The target was a response regulator transcription factor from the Terrabacteria group.

Target sequence, possibly a single domain: MSQKPDSEQGGRLDRLTSREREILECIVGGQSNKEIAATLLISEKTVKNHVSNILRKLELADRTQAAIYALKRGVAGRRLNE

Starting antibody Fv, numbered sequentially along each chain: VH: QVQLQESGPGLVKPSETLSLTCTVSGGSISSSYVYWGWIRQPPGKGLEWIGSIIYNGDPDYNPSLKSRVTISVDTSKNQFSLKMNSMTAADTAVYYCARSEIIIVSRGGLILIIPLDYWGQGTLVTVSS VL: QSALTQPPSVSGAPGQRVAISCTGSSANFRSSNSLHWYQQLPRTAPKLLIYGNSKRPSGVPDRFSGSQSGTSASLVITGLQPEDEADYFCQSFQISNFITVFGTGTKVTVL

All structures and binding effects described here were predicted by computation, not measured.

The first candidate combined heavy-chain L112F with light-chain F98D. The leucine, in CDR-H3, had only grazed target L71, while the phenylalanine, in CDR-L3, had rested against target I68, L71 and K72. The predicted interface was less stable, and the starting design remained the incumbent. No reliable binding arrangement emerged. Replacing an aromatic ring with a charge on a largely nonpolar patch was a plausible cause, although the bulkier heavy-chain residue may have contributed.

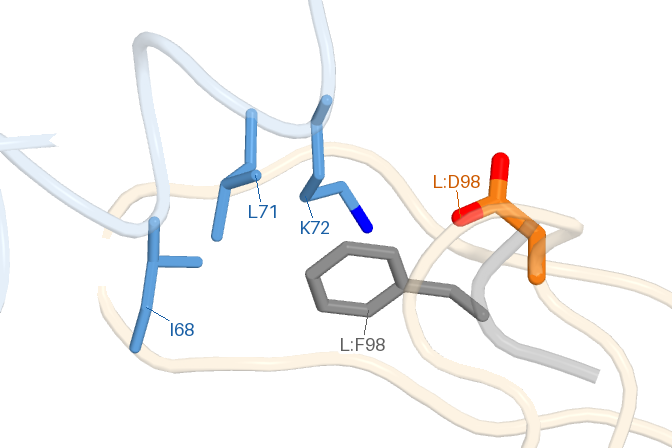
Light-chain F98D overlaid on the earlier pose, with the old side chain in gray, the new one in orange and target I68, L71 and K72 in blue. The close-ups each come from a single predicted structure, whose polar contacts are dashed; only those that persist from model to model count as bonds in the text.

Heavy-chain P59A changed a CDR-H2 proline that lay at the fringe of target K72. Its computed effect on binding was neutral, and the incumbent stayed. The alanine made no lasting contact, but the binder repositioned. Among other exchanges, heavy-chain D58 lost its salt bridge to target K72 and found one with target R12, so gains and losses may have cancelled.

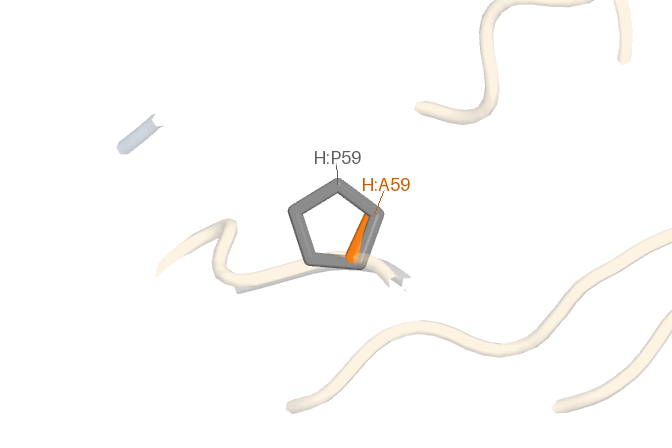
Heavy-chain P59A, with the old binder overlaid on the new pose and no target residue near enough to show.

Heavy-chain G57E and L110E came next. The CDR-H2 glycine had made no persistent contact, and the CDR-H3 leucine had leaned on target G30. The prediction suggested better binding, and the pair entered the incumbent. Heavy-chain E57 lay along target K72 and formed a salt bridge with target R73, while E110 stayed clear of the target. As the binder resettled, heavy-chain D58 lost its salt bridges, but heavy-chain I111 met target V28 and L71, and heavy-chain L112 also met that leucine. Either the new charge pair or the added nonpolar contact could have explained the gain.

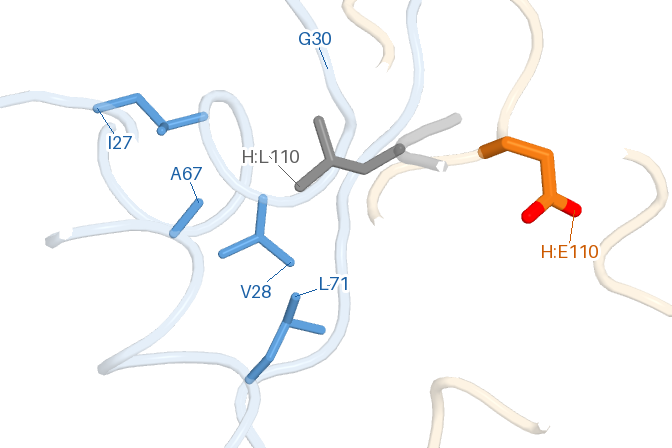
Heavy-chain L110E with target I27, V28, G30, A67 and L71.

The following candidate carried heavy-chain D58N and I104L. The CDR-H2 aspartate had hydrogen-bonded to target K72 through its backbone, and the CDR-H3 isoleucine had sat against target T64. This variant was predicted to be a better binder than the incumbent and replaced it. The asparagine kept the backbone bond, which needed no side-chain charge. The leucine touched target R63 as well as T64, and heavy-chain Y33 gained a hydrogen bond to target Q65. Leucine's more distant branch point may have suited the surface, though neither substitution was tested alone.

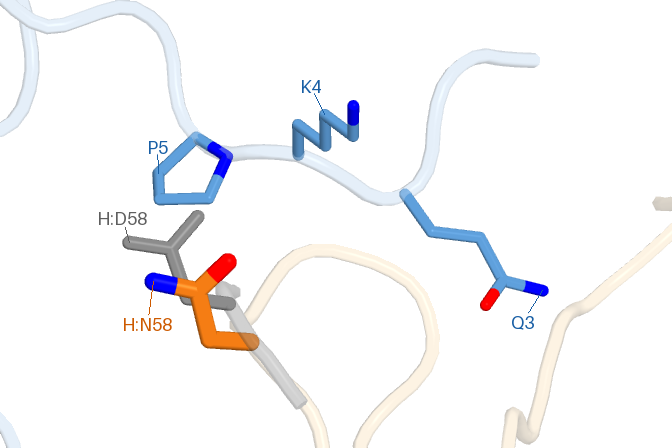
Heavy-chain D58N with target Q3, K4 and P5.

Heavy-chain L104I restored isoleucine where leucine had spanned target R63 and T64, and light-chain Q94E altered a CDR-L3 residue with no regular partner. Put simply, the binder was expected to hold less tightly, and both were dropped. The isoleucine reached only target T64, the glutamate found no partner, and in the altered pose heavy-chain Y33 no longer nestled against target D62. This fitted a preference for leucine, but the added charge could also have mattered.

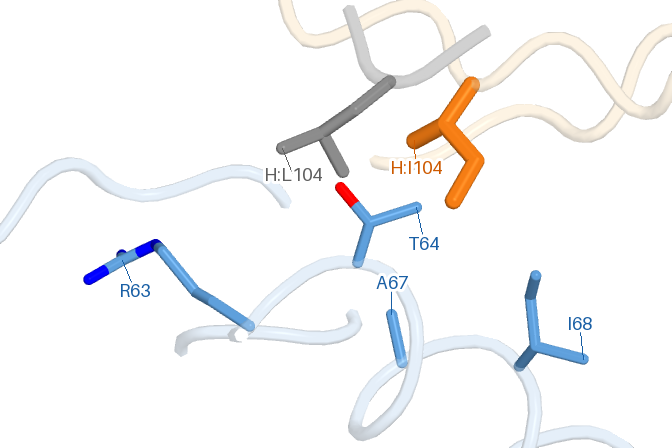
Heavy-chain L104I with target R63, T64, A67 and I68.

Heavy-chain E57G and N58V replaced the glutamate that engaged target K72 and R73 and the asparagine whose backbone bonded to target K72. The modelled interface was far less stable, leaving the incumbent in place. The complex could not be placed with confidence. Glycine could not supply the salt bridge, and a branched valine may have strained the adjoining backbone.

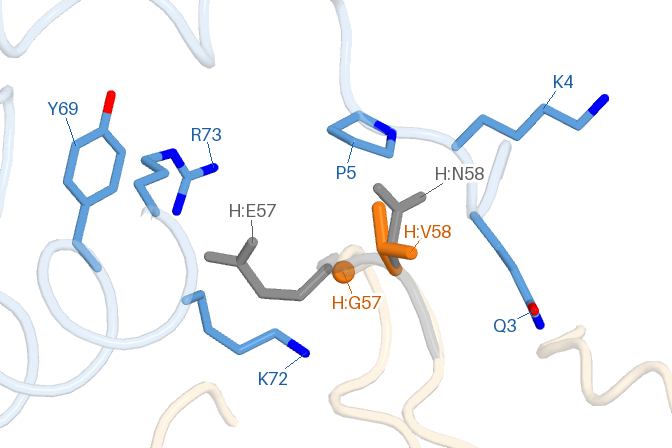
Heavy-chain E57G and N58V overlaid on the earlier pose, with target residues including Y69, K72 and R73.

Heavy-chain E57S and D60Y changed two CDR-H2 acids, which had formed salt bridges with target R73 and K72 respectively. The computed verdict was strongly unfavorable, and neither was kept. No dependable pose was found. Both replacements could donate hydrogen bonds, but neither offered a negative charge, which probably left this basic patch poorly matched.

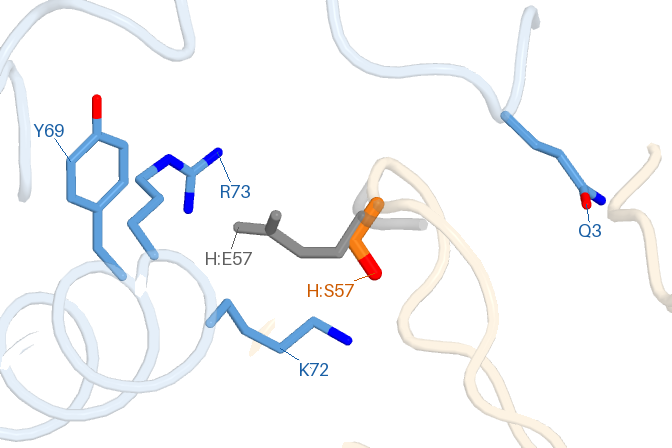
Heavy-chain E57S overlaid on the earlier pose, with target Q3, Y69, K72 and R73.

Heavy-chain E57Q, at the glutamate facing target K72 and R73, was paired with heavy-chain S106N, at a CDR-H3 serine that skimmed target G30. The calculation suggested much poorer binding, so the incumbent stood. The asparagine pressed against target G30, but the glutamine made only faint contacts, including with target I68, Y69 and K72. The binder moved, and heavy-chain Y33 and L104 let go of target Q65 and R63 respectively. Since glutamine is about the size of glutamate, the missing charge was a likely factor.

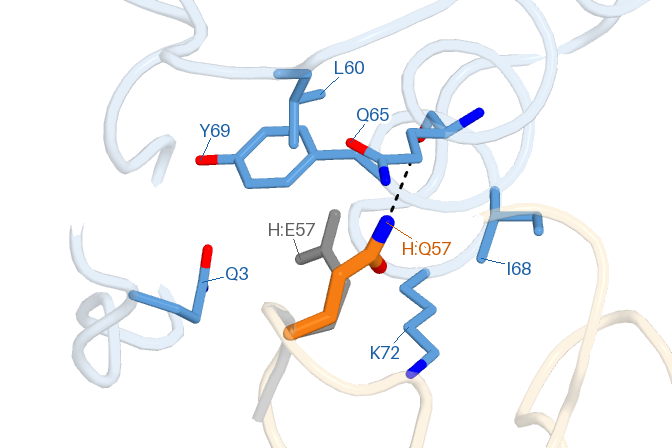
Heavy-chain E57Q, with the old binder overlaid on the new pose beside target residues including I68, Y69 and K72.

Another candidate joined heavy-chain Y33V to G108S. The CDR-H1 tyrosine had hydrogen-bonded to target D62 and Q65 and lain against both and T64, whereas the CDR-H3 glycine had no stable contact. The variant was predicted to bind about as well as the incumbent, which was retained. Valine settled against target T64 and I68, and serine brushed target G30 and L80. Nonpolar contact may have made up for the lost hydrogen bonds, unless the serine concealed a cost.

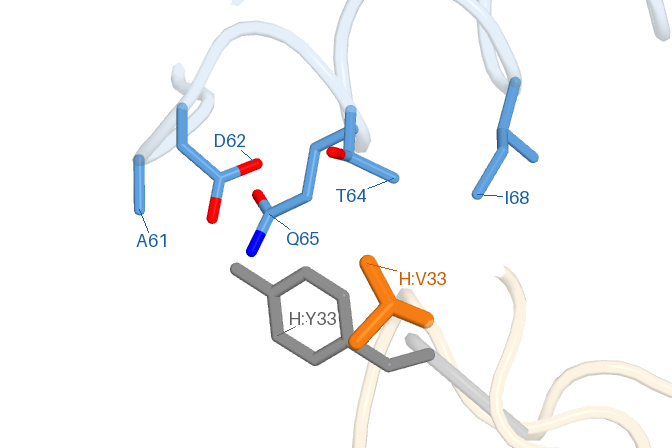
Heavy-chain Y33V with target A61, D62, T64, Q65 and I68.

Heavy-chain I54F enlarged a CDR-H2 residue that just reached target I68. In short, the predicted grip was weaker, and the substitution was set aside. The ring did make fuller contact with target I68, but heavy-chain Y33 lost target Q65 and heavy-chain L104 lost target R63. The extra bulk apparently improved one contact at its neighbors' expense.

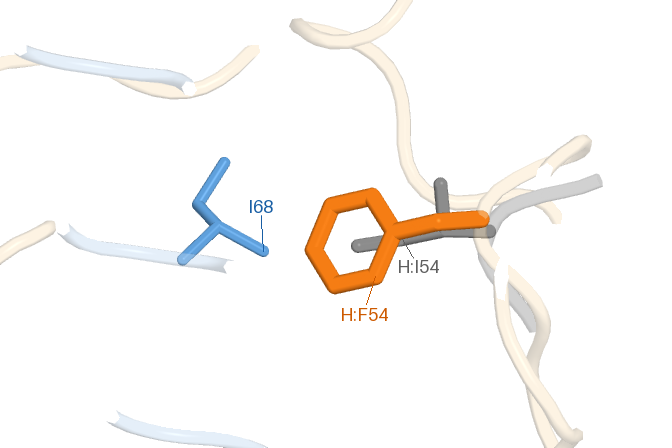
Heavy-chain I54F with target I68.

Heavy-chain G108D placed an acid at the CDR-H3 glycine that lacked a partner. The interface was computed to be more stable, and this candidate became the incumbent. The aspartate formed a salt bridge with target R79, hydrogen-bonded to the backbone of target L80 and rested against that residue. Nearby, heavy-chain G109 gained a backbone-to-backbone bond with target G29, and heavy-chain I111 reached target I27. As the sole substitution, the aspartate earned the credit, probably by anchoring the loop where serine, tried earlier, had only brushed the surface.

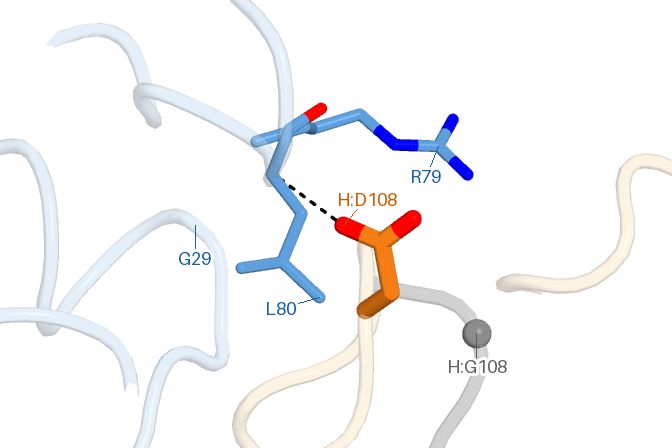
Heavy-chain G108D with target G29, R79 and L80.

Heavy-chain Y33S and I111Y were then combined. The tyrosine had covered target D62, T64 and Q65, and the CDR-H3 isoleucine had fitted against target I27, V28, G30 and A67. The predicted effect was strongly unfavorable, and the pair was discarded. Serine merely grazed target Q65 and I68, while the new tyrosine touched target V28, G30 and R79 but missed I27 and A67. Heavy-chain R107 gained a salt bridge to target E35 but lost its backbone bond to target G30, and the polar links of heavy-chain D108 broke. The ring may have been too large for the isoleucine's niche, though the serine's share was unresolved.

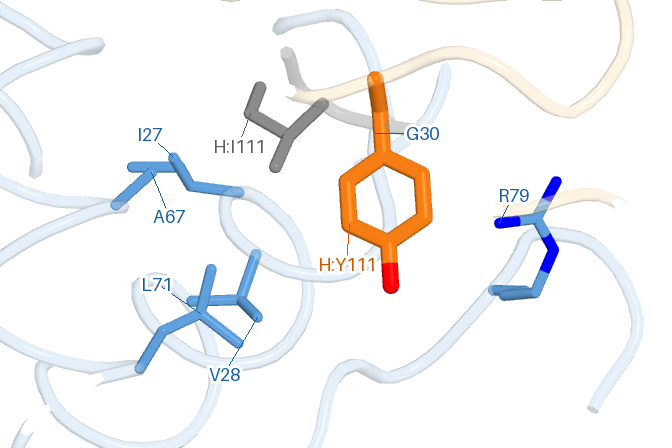
Heavy-chain I111Y with target I27, V28, G30, A67, L71 and R79.

Heavy-chain I111Y, at that same nonpolar niche, was also tried with heavy-chain R107A, which changed the CDR-H3 arginine whose backbone bonded to target G30. Modelling suggested much poorer binding, and the incumbent held. Neither new residue kept a consistent contact, and heavy-chain D108 lost target R79 and L80. This stretch of the loop seemed to have disengaged, and either substitution could have been responsible.

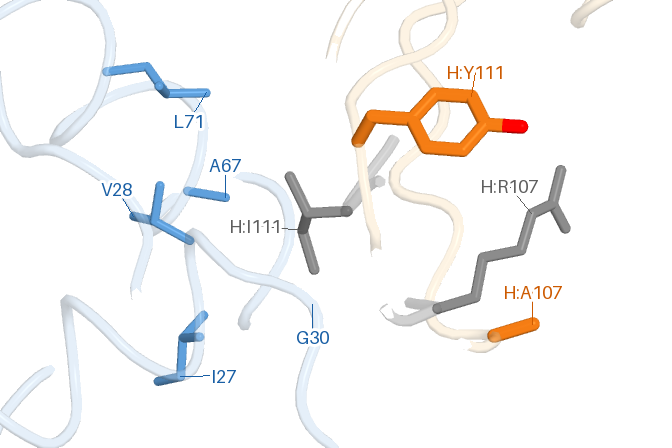
Heavy-chain I111Y and R107A with target I27, V28, G30, A67 and L71.

Heavy-chain Y33S and I54F together replaced the tyrosine bonded to target D62 and Q65 and the isoleucine at the edge of target I68. The variant was a worse predicted binder than the incumbent and was not adopted. Serine only skimmed target T64, while phenylalanine lay against target I68. The binder reoriented, and heavy-chain R107 and D108 lost their polar links to the target, suggesting that changes in the other heavy-chain loops could unseat CDR-H3.

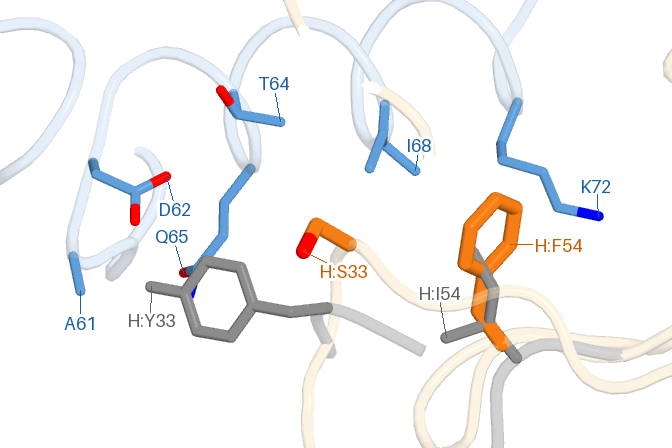
Heavy-chain Y33S and I54F with target residues including D62, T64, Q65 and I68.

Heavy-chain E57Q returned alongside heavy-chain S106D. The glutamate had paired with target R73, and the serine had lightly touched target G30, Q31 and R63. Simply stated, the binder was expected to stick far less tightly, so the incumbent was unchanged. No trustworthy arrangement resulted. An acid added in CDR-H3 evidently did not make up for the one removed from CDR-H2, and may have carried its own cost.

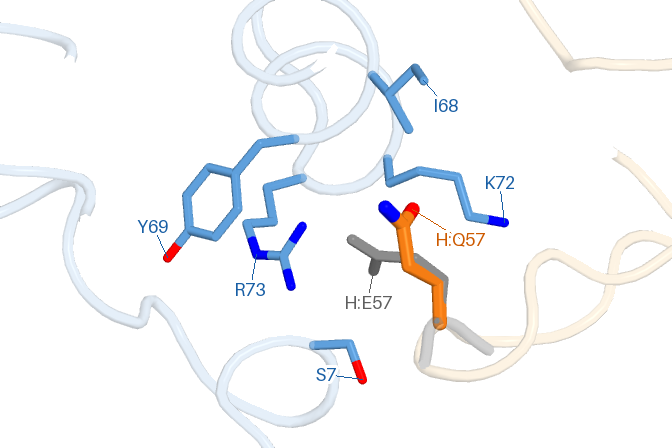
Heavy-chain E57Q overlaid on the earlier pose, with target S7, I68, Y69, K72 and R73.

Heavy-chain G109V changed the CDR-H3 glycine that shared a backbone bond with target G29, and light-chain S96E changed a CDR-L3 serine bordering target L71. The predicted interface was much less stable, and both were rejected. Valine lost the bond and only glanced off target R79, while glutamate made no lasting contact. The binder slid, breaking the polar links of heavy-chain R107 and D108. The loop may have needed glycine's small size or backbone freedom, although the glutamate was not ruled out.

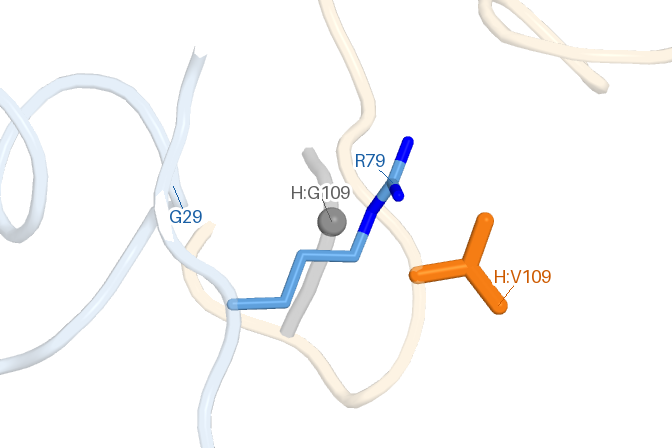
Heavy-chain G109V with target G29 and R79.

Heavy-chain R107A was examined alone, shortening the residue whose backbone bonded to target G30. The computational call was strongly unfavorable, and the arginine stayed. Alanine made no persistent contact, and heavy-chain D108 again lost target R79 and L80. The contacts did not explain why a backbone bond depended on this side chain, though arginine may have supported the loop's shape. This substitution alone could have accounted for the earlier loss with heavy-chain I111Y.

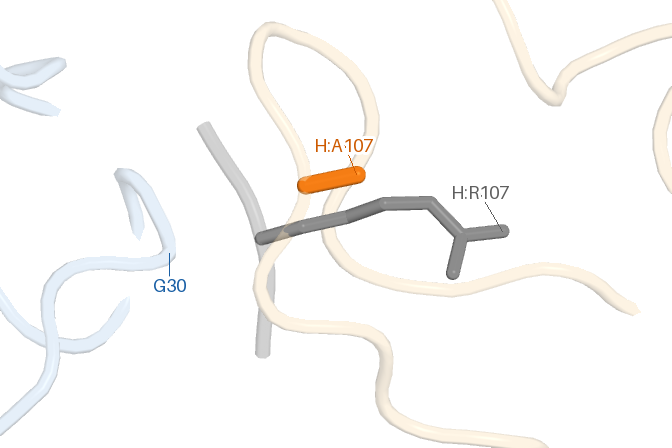
Heavy-chain R107A with target G30.

Heavy-chain I54F was applied alone to the incumbent carrying heavy-chain D108, in which the isoleucine still only just reached target I68. The prediction suggested much poorer binding, and it was not carried forward. The ring again sat against target I68, and the binder shifted. Heavy-chain S32 gained a hydrogen bond to target D62, but heavy-chain Y33 and L104 once more lost target Q65 and R63. The repeated pattern pointed to crowding.

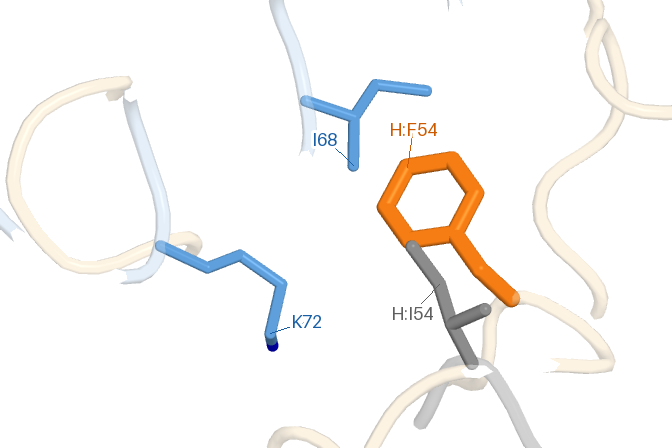
Heavy-chain I54F with target I68 and K72.

The best design overall carried heavy-chain G57E, D58N, I104L, G108D and L110E, with the light chain unchanged. It was predicted to bind far better than the starting design, through a confidently modelled interface.

Its sequence was: VH: QVQLQESGPGLVKPSETLSLTCTVSGGSISSSYVYWGWIRQPPGKGLEWIGSIIYNENPDYNPSLKSRVTISVDTSKNQFSLKMNSMTAADTAVYYCARSEIILVSRDGEILIIPLDYWGQGTLVTVSS VL: QSALTQPPSVSGAPGQRVAISCTGSSANFRSSNSLHWYQQLPRTAPKLLIYGNSKRPSGVPDRFSGSQSGTSASLVITGLQPEDEADYFCQSFQISNFITVFGTGTKVTVL

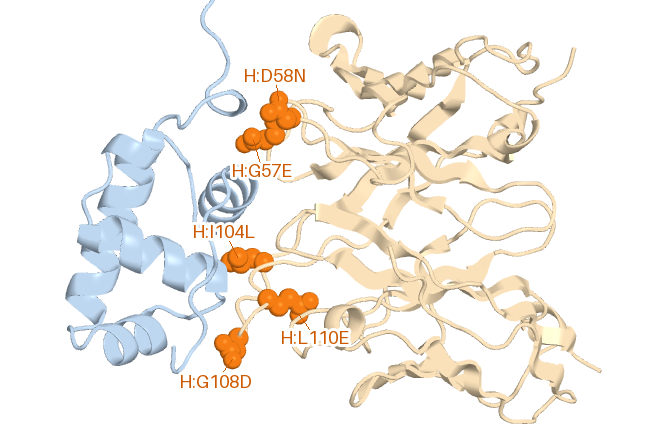
The whole final complex, with the target in pale blue, the binder in pale orange and the side chains that differ from the start as orange spheres.

Taken together, the predictions favored acids facing the target's basic residues: heavy-chain E57 and D60 at target R73 and K72, and heavy-chain D108 at target R79. They also favored nonpolar side chains against the target's helices, with heavy-chain I102 at target I68, heavy-chain L104 at target R63, heavy-chain I111 at target I27, V28 and A67, and light-chain I95 and F98 at target L71. Heavy-chain R107 and G109 supplied backbone bonds to target G30 and G29. Heavy-chain Y33 bonded to target D62 and Q65, although valine was tolerated there in one pairing.

The clearest changes to avoid were phenylalanine at heavy-chain 54 and alanine at heavy-chain 107, each unfavorable on its own. Evidence from pairs also argued against removing the acid at heavy-chain 57, enlarging heavy-chain 109 or 111, and putting a charge at light-chain 98. Above all, the predictions favored new contacts that left the CDR-H3 loop anchored and the neighboring contacts intact.